# Shaping a minibinder against a bacterial superoxide dismutase

The starting design was a helical minibinder of 79 residues, set against a bacterial superoxide dismutase.

Target sequence: MKKVTQLFSAVLLMGIFTISSFQAKAHCEIPCGIYGDSVRIALLYEHIETIEKSMNQINELSKAETPDYNQLVRWVMNKEEHAKKMQEIVSQYFLHQRVKPTSSTDDAAFRKYIKQLELLHHISVFAMKSKQSTDLPIIDTLREKVHLFEHAYFDEHKH

Starting binder: GDDDQAREFRRFLRSPQFERFLDIAANDPDLARIFRQMLARAQRKLKSSDGSDAEVARIQIEFAQAVLRRRDDRDDDFQ

Modelled complex:
């Protein structure tokens, strides 16, 4: 009787530790919360830099007397891919997981939520516009929108 | 050389990557302007070239025309 009770207790404790360890590892193995947010913001800035470089290379190649068409294609495709990755971060990470719907009955929280939505929408739109242009002022606007979103988002999350 | 470049261009023109590039480029009016300028340059090169250089210029013309034609088709659908 006592040995069986101790055996069941030991097995239960092992099961609890095993379950907790698996759950903790599954939930905490990938950075969650503010660390994951910072990684995605850094990726947004890196994508902007790559799009800007792509635009500069396209514009420079187009001025050559004998343009390298293969390099031109590579930069066009690179610009498209990195703009798409920005839109994926905006939708799949921030819109789907981080910027949660907020009740309009909390006026201050609702205004912060709407501001974050507005900025995320602008980031996605200007990422799309960067696919449709080699005009560098689009990059300035895109960088500004990411900066404003970063400020608004991390201020809400107790920057 | 020029013969290698012509073969590379022709292979690319038949590729799924070229079709995807055409779709992307057709949505960019700055690329349309760029390819109009590159078309004019390739046409001038064709007039002053023979052999392999002329063949490269003809492929460049075909390439630029494909971009501009795809955009004309897209403009009818989206404008």
């Amino acid at each position: 009787m006592k040995k069986v009770t101790q055996l069941f207790s030991a097995v239960l404790l092992m099961g609890i530790f095993t379950i907790s360890s698996f759950q903790a590892k599954a939930h905490c193995e990938i950075p969650c919360g503010i660390y994951g947010d910072s990684v995605r913001i850094a990726l947004l800035y890196e994508h902007i830099e790559t799009i800007e470089k792509s635009m500069n290379q396209i514009n420079e190649l187009s001025k050559a007397e004998t343009p390298d068409y293969n390099q031109l294609v590579r930069w066009v495709m690179n610009k498209e891919e990195h703009a798409k990755k920005m839109q994926e971060i905006v939708s799949q990470y921030f819109l789907h997981q981080r910027v949660k719907p907020t009740s309009s009955t909390d006026d201050a929280a609702f205004r912060k939520y709407i501001k974050q939505l507005e900025l995320l929408h602008h980031i996605s739109v200007f990422a799309m516009k960067s696919k449709q242009s080699t005009d560098l002022p689009i990059i300035d606007t895109l960088r500004e929108k990411v900066h404003l979103f970063e400020h608004a988002y991390f201020d809400e999350h107790k920057h | 050389g020029d013969d290698d470049q012509a073969r590379e261009f022709r292979r690319f023109l038949r590729s799924p990557q070229f079709e995807r590039f055409l779709d992307i480029a057709a949505n960019d009016p700055d690329l349309a302007r760029i390819f109009r300028q590159m078309l004019a340059r390739a046409q001038r090169k064709l007039k002053s070239s023979d052999g392999s250089d002329a063949e490269v210029a003809r492929i460049q013309i075909e390439f630029a025309q494909a971009v501009l034609r795809r955009r004309d088709d897209r403009d009818d659908d989206f404008q």

The binder's Phe9, Phe35, Met38, Gln60 and Phe63 gathered around the target's Tyr69, while its Phe12, Phe21, Ile24 and Leu31 covered a hydrophobic helical patch formed by Val73, Val76 and Met77. At one edge, binder Asp28 and Asp30 made polar contacts with the target's Lys79, Ser133 and Thr134. At another, binder Ile34 and Arg41 met target Ser62.

All structures and binding effects described here came from computational prediction, not laboratory measurement. Each round altered the binder and was compared with the baseline, the best design up to that point.

## Round 1: F9A and D28P

According to the prediction, the F9A/D28P variant bound far worse than the baseline. It had no reliable pose. Binder Phe9 had rested on target Tyr69, and Asp28 had formed a salt bridge with target Lys79 and a hydrogen bond to the Ser133 backbone. Alanine lacks the ring and proline the charge, so either substitution could have been responsible.

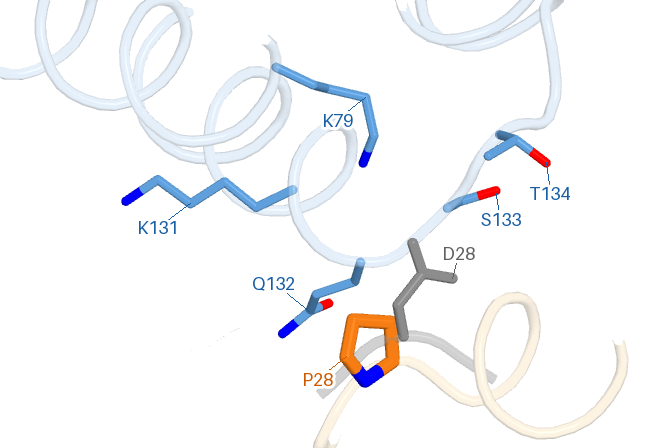
D28P beside target Lys79 and Ser133, with the old side chain gray, the new one orange and target residues blue. Each close-up shows one of several predicted models, with close polar atoms joined by dashes; the text goes by what most predictions agree on, which may be fewer bonds.

## Round 2: R41M

The R41M variant's affinity was estimated to be lower than the baseline's. On the binder's third helix, Arg41 had hydrogen-bonded to the backbone of target Ser62. Methionine, which cannot donate such a bond, lay against target Glu65 and Pro67 instead. The pose shifted and binder Phe35 left Tyr69, suggesting that a polar contact here helped position the binder.

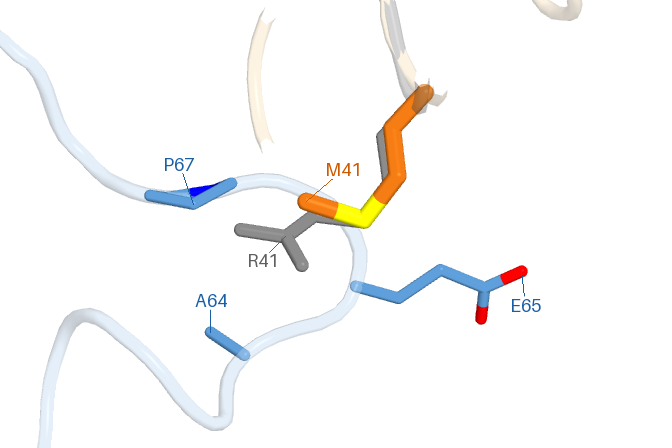
R41M near target Ala64, Glu65 and Pro67, with the old binder laid onto the new pose.

## Round 3: K45E and Q60L

K45E with Q60L made the binder's predicted binding far worse. No dependable pose emerged. Binder Lys45 had only grazed target Thr66, while Gln60 had packed against Tyr69. Glutamate at 45 may have been repelled by the target's nearby Glu65, or leucine at 60 may have suited a partly polar site poorly.

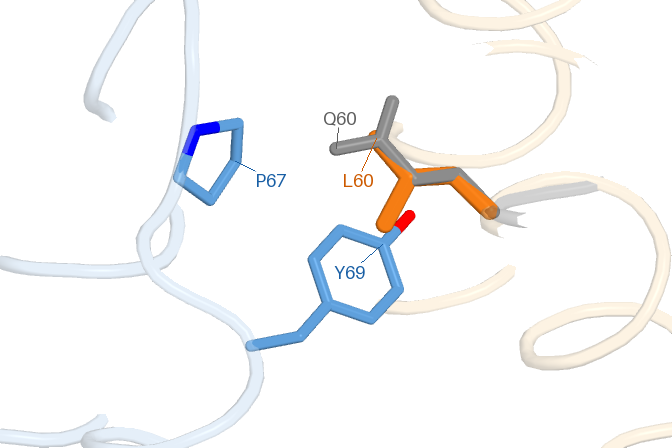
Q60L near target Pro67 and Tyr69, with the variant laid onto the earlier design's pose.

## Round 4: A64N

Consider A64N, which greatly improved predicted binding. It became the baseline. Ala64, on the binder's fourth helix, had made no consistent target contact, whereas asparagine's longer, polar side chain hydrogen-bonded to target Tyr69. That bond plausibly drove the gain. Elsewhere, binder Met38 reached target Ser62, while Phe35 lost Tyr69 and Asp30 lost a hydrogen bond to Thr134.

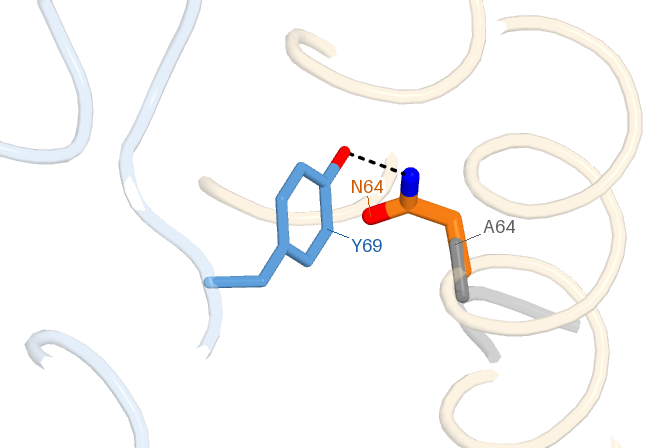
A64N beside target Tyr69.

## Round 5: F21M and I24L

The F21M/I24L variant lost much of its predicted affinity. On the binder's second helix, Phe21 had spanned target Val73, Val76 and Met77, but methionine reached only the valines. Leu24 kept isoleucine's contacts with Met77 and Glu80 and added Val76, while binder Arg41 lost a bond to the backbone of target Ala64. Both replacements were hydrophobic, so shape probably mattered too.

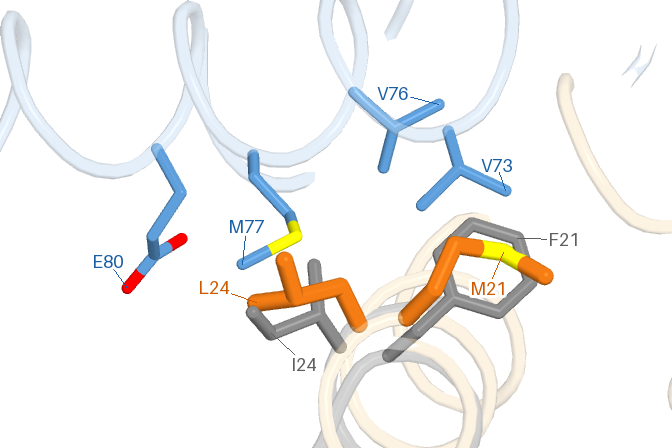
F21M and I24L against target Val73, Val76, Met77 and Glu80.

## Round 6: I24V and M38F

I24V and M38F rendered the binder more potent in the model, and both were carried forward. The smaller Val24 still touched target Met77 and Glu80. Phe38 retained methionine's contacts with target Ser62, Pro67 and Leu72 but not Tyr69. Binder Arg41 gained packing against target Glu65, and Arg44 formed a salt bridge with it. The rigid ring may have settled this region, though neither substitution was tested alone.

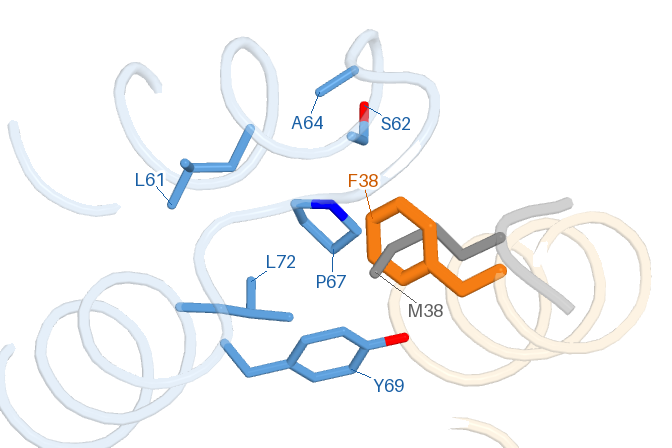
M38F among target Leu61, Ser62, Pro67, Tyr69 and Leu72.

## Round 7: R20N

The R20N variant was predicted to bind much like the baseline, which was retained. Arginine and asparagine both merely brushed target Met77, so this position on the binder's second helix seemed to need neither length nor charge.

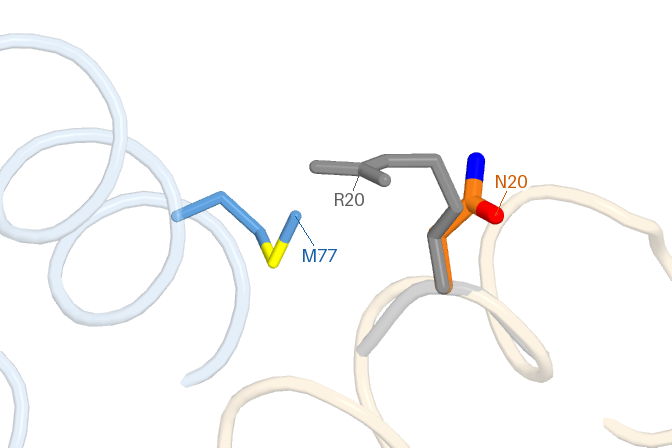
R20N near target Met77.

## Round 8: F38M and N64D

The estimated affinity of the F38M/N64D variant was far below the baseline's. The model could not place it with confidence. Binder Phe38 had packed against target Ser62, Pro67 and Leu72, and Asn64 had bonded to Tyr69. Because methionine had served at 38 earlier, suspicion fell on Asp64, which added a negative charge and removed the amide's hydrogen-bond donor.

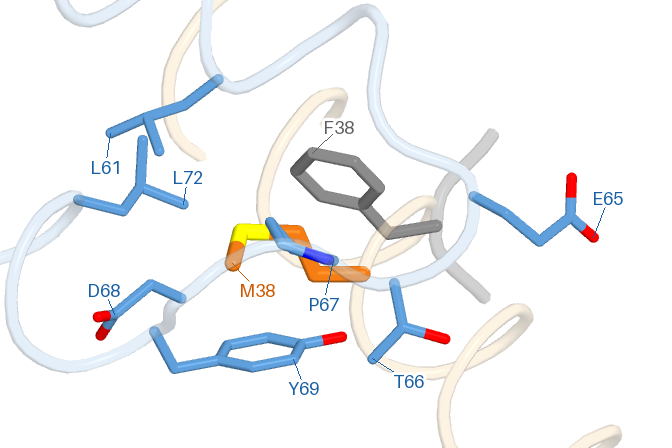
F38M near target Leu61, Pro67, Tyr69 and Leu72, with the variant laid onto the earlier design's pose.

## Round 9: F21Y and V24N

F21Y with V24N made the binder bind far worse in the prediction. No convincing pose remained. Binder Phe21 and Val24 had covered the target's Val73, Val76, Met77 and Glu80. Adding a hydroxyl and an amide over this largely nonpolar surface probably meant taking polar groups out of water without offering them good partners.

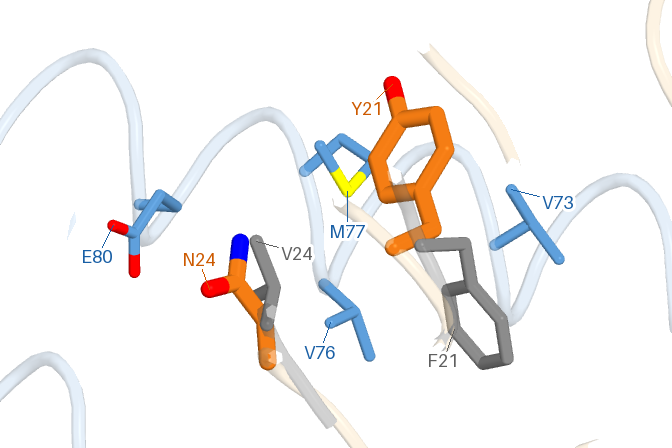
F21Y and V24N near target Val73, Val76, Met77 and Glu80, with the variant laid onto the earlier design's pose.

## Round 10: Q60E and V67A

The next pair, Q60E and V67A, improved predicted binding. Both joined the baseline. Binder Glu60 kept glutamine's packing against target Tyr69 and added a hydrogen bond, a natural pairing of carboxylate and tyrosine hydroxyl. Binder position 67 had no lasting target contact before or after, though an indirect effect remained possible. Binder Lys45 gained hydrogen bonds to target Thr66 and the Glu65 backbone, and Phe63 took up packing on target Leu72 as Phe35 and Phe38 released it.

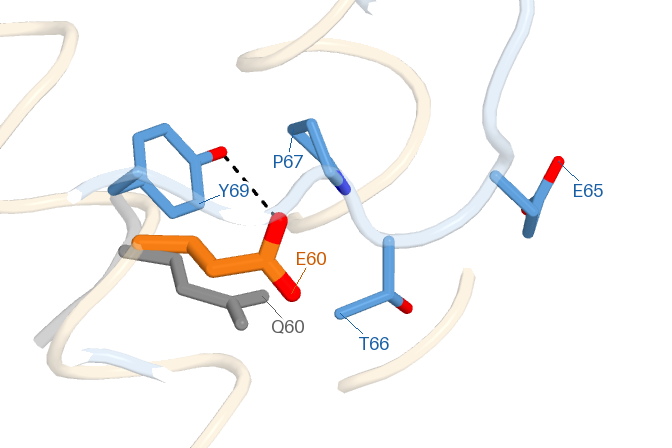
Q60E near target Glu65, Thr66, Pro67 and Tyr69, with the old binder laid onto the new pose.

## Round 11: R20L

The R20L variant roughly kept its predicted affinity and was not adopted. Leucine packed against target Met77, which arginine had only skimmed. Binder Phe38 regained target Leu72, while Lys45 lost its bond to the Glu65 backbone. The extra hydrophobic contact brought no evident net benefit.

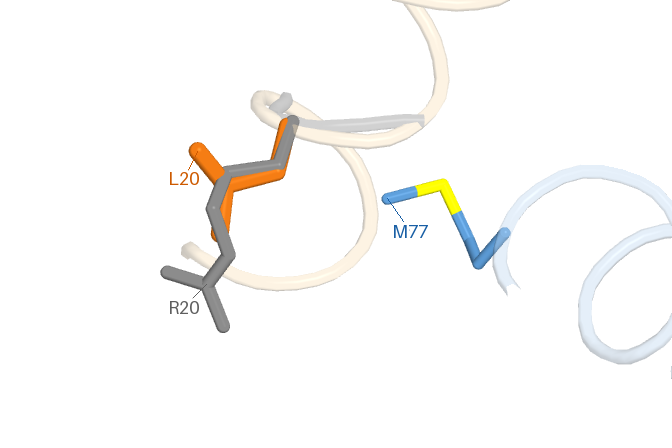
R20L beside target Met77.

## Round 12: F38M and K45R

F38M and K45R left the binder about equally potent in the model, so the baseline stood. Phe38 had touched target Leu61, Ser62 and Pro67, whereas Met38 touched Pro67, Tyr69 and Leu72. Arg45 kept lysine's bond to the target's Glu65 backbone and traded the Thr66 bond for packing and a Glu65 salt bridge. Binder Phe63 lost Leu72. This tolerance of methionine strengthened the suspicion of Asp64 in round 8.

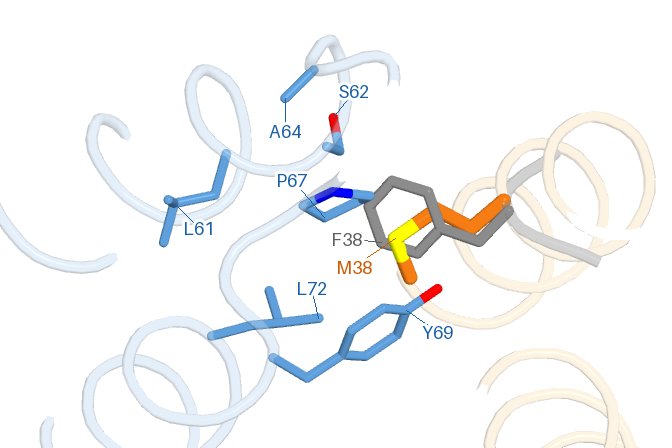
F38M among target Leu61, Ser62, Pro67, Tyr69 and Leu72.

## Round 13: I34Q

According to the prediction, the I34Q variant bound far worse than the baseline. Its placement became uncertain. Ile34, on the binder's third helix, had packed against target Ser62. That modest contact hardly explained so large an effect; the branched hydrophobic side chain may also have supported the binder's own packing.

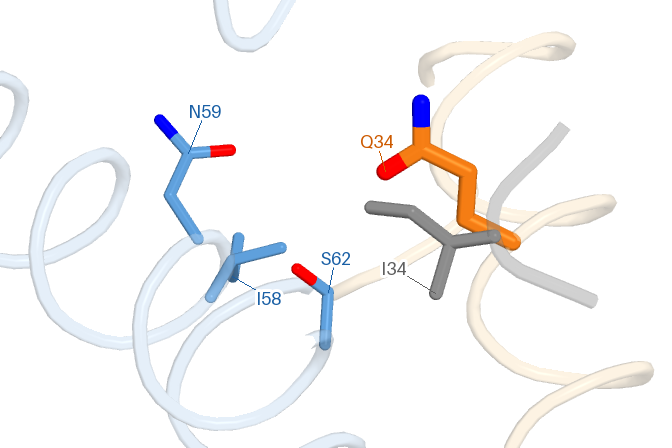
I34Q near target Ile58, Asn59 and Ser62, with the variant laid onto the earlier design's pose.

## Round 14: F21T and V24R

The F21T/V24R variant's affinity was estimated to be far lower than the baseline's. Binder Thr21 kept target Met77 but lost both valines, and Arg24 lost Glu80 and scarcely reached Met77. The pose moved, separating binder Phe12 from Val73 and Asp28 from Ser133. A small polar residue and a long charged one apparently could not cover the hydrophobic patch.

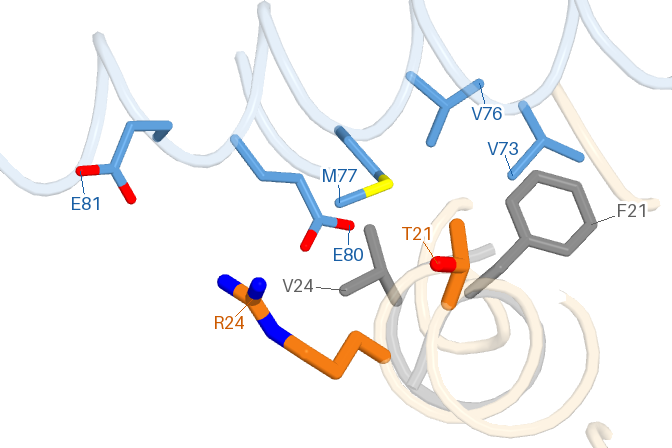
F21T and V24R near target Val73, Val76, Met77 and Glu80.

## Round 15: F12Y and R41N

F12Y with R41N made little difference to predicted binding, and neither was kept. Binder Tyr12 packed against target Val73 as phenylalanine had. Asn41 bonded to the target backbone at Glu65 instead of Ser62 and Ala64, while binder Gln37 picked up Ser62. Binder Lys45 and Glu60 lost bonds to Glu65 and Tyr69, and Phe63 left Leu72. Unlike methionine, asparagine preserved a backbone bond, perhaps explaining the tolerance.

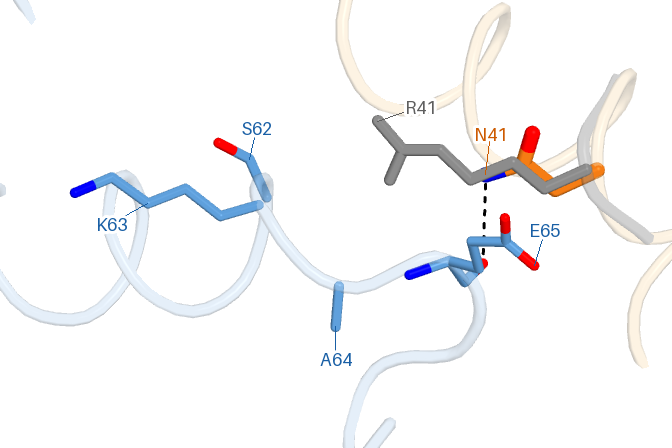
R41N beside target Ser62, Lys63, Ala64 and Glu65.

## Round 16: Q5E and R20Q

Consider Q5E and R20Q, which left predicted binding about the same. The baseline was retained. Position 5, on the binder's first helix, made no persistent target contact with either residue. Gln20 packed against target Met77 more than arginine had, but, as with leucine, no advantage appeared.

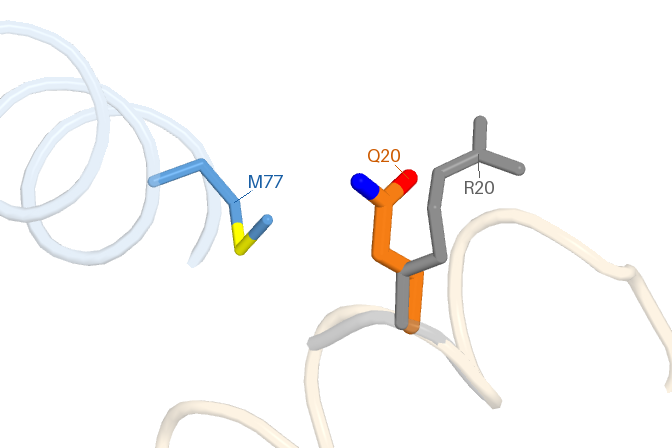
R20Q beside target Met77.

## The resulting design and what the target wants

The best design came from round 10 and carried I24V, M38F, Q60E, A64N and V67A. It had a confidently modelled interface and was predicted to bind far better than the start.

Final binder: GDDDQAREFRRFLRSPQFERFLDVAANDPDLARIFRQFLARAQRKLKSSDGSDAEVARIEIEFNQAALRRRDDRDDDFQ

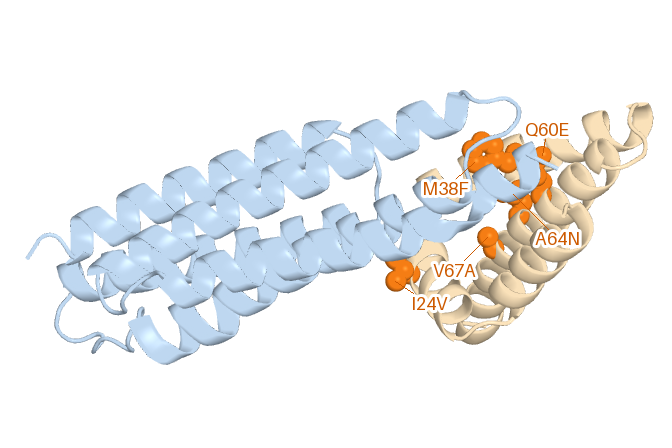
The final complex, with the target pale blue, the binder pale orange and side chains that differ from the start as orange spheres.

The predictions favored surrounding target Tyr69 with both aromatic packing, from binder Phe9 and Phe63, and hydrogen bonds, from Asn64 and Glu60. Asn64 was the one gain isolated by a single substitution. Over the target's Val73, Val76 and Met77, they favored an aromatic residue at binder position 12, phenylalanine at 21, a branched hydrophobe such as valine at 24, and Leu31.

Along the target's Leu61 to Pro67 stretch, the preferred binder had isoleucine at 34, a large hydrophobe at 38, a hydrogen-bond donor at 41 and a positive residue at 45. Binder Asp28 and Asp30 held the polar edge at target Lys79, Ser133 and Thr134, while position 20 accepted varied chemistry.

The predictions argued against glutamine at binder position 34 and methionine at 41. They also discouraged polar replacements at 21 and 24, and the pairs F21M/I24L, F9A/D28P, K45E/Q60L and F38M/N64D, although each member's share of those losses remained unresolved.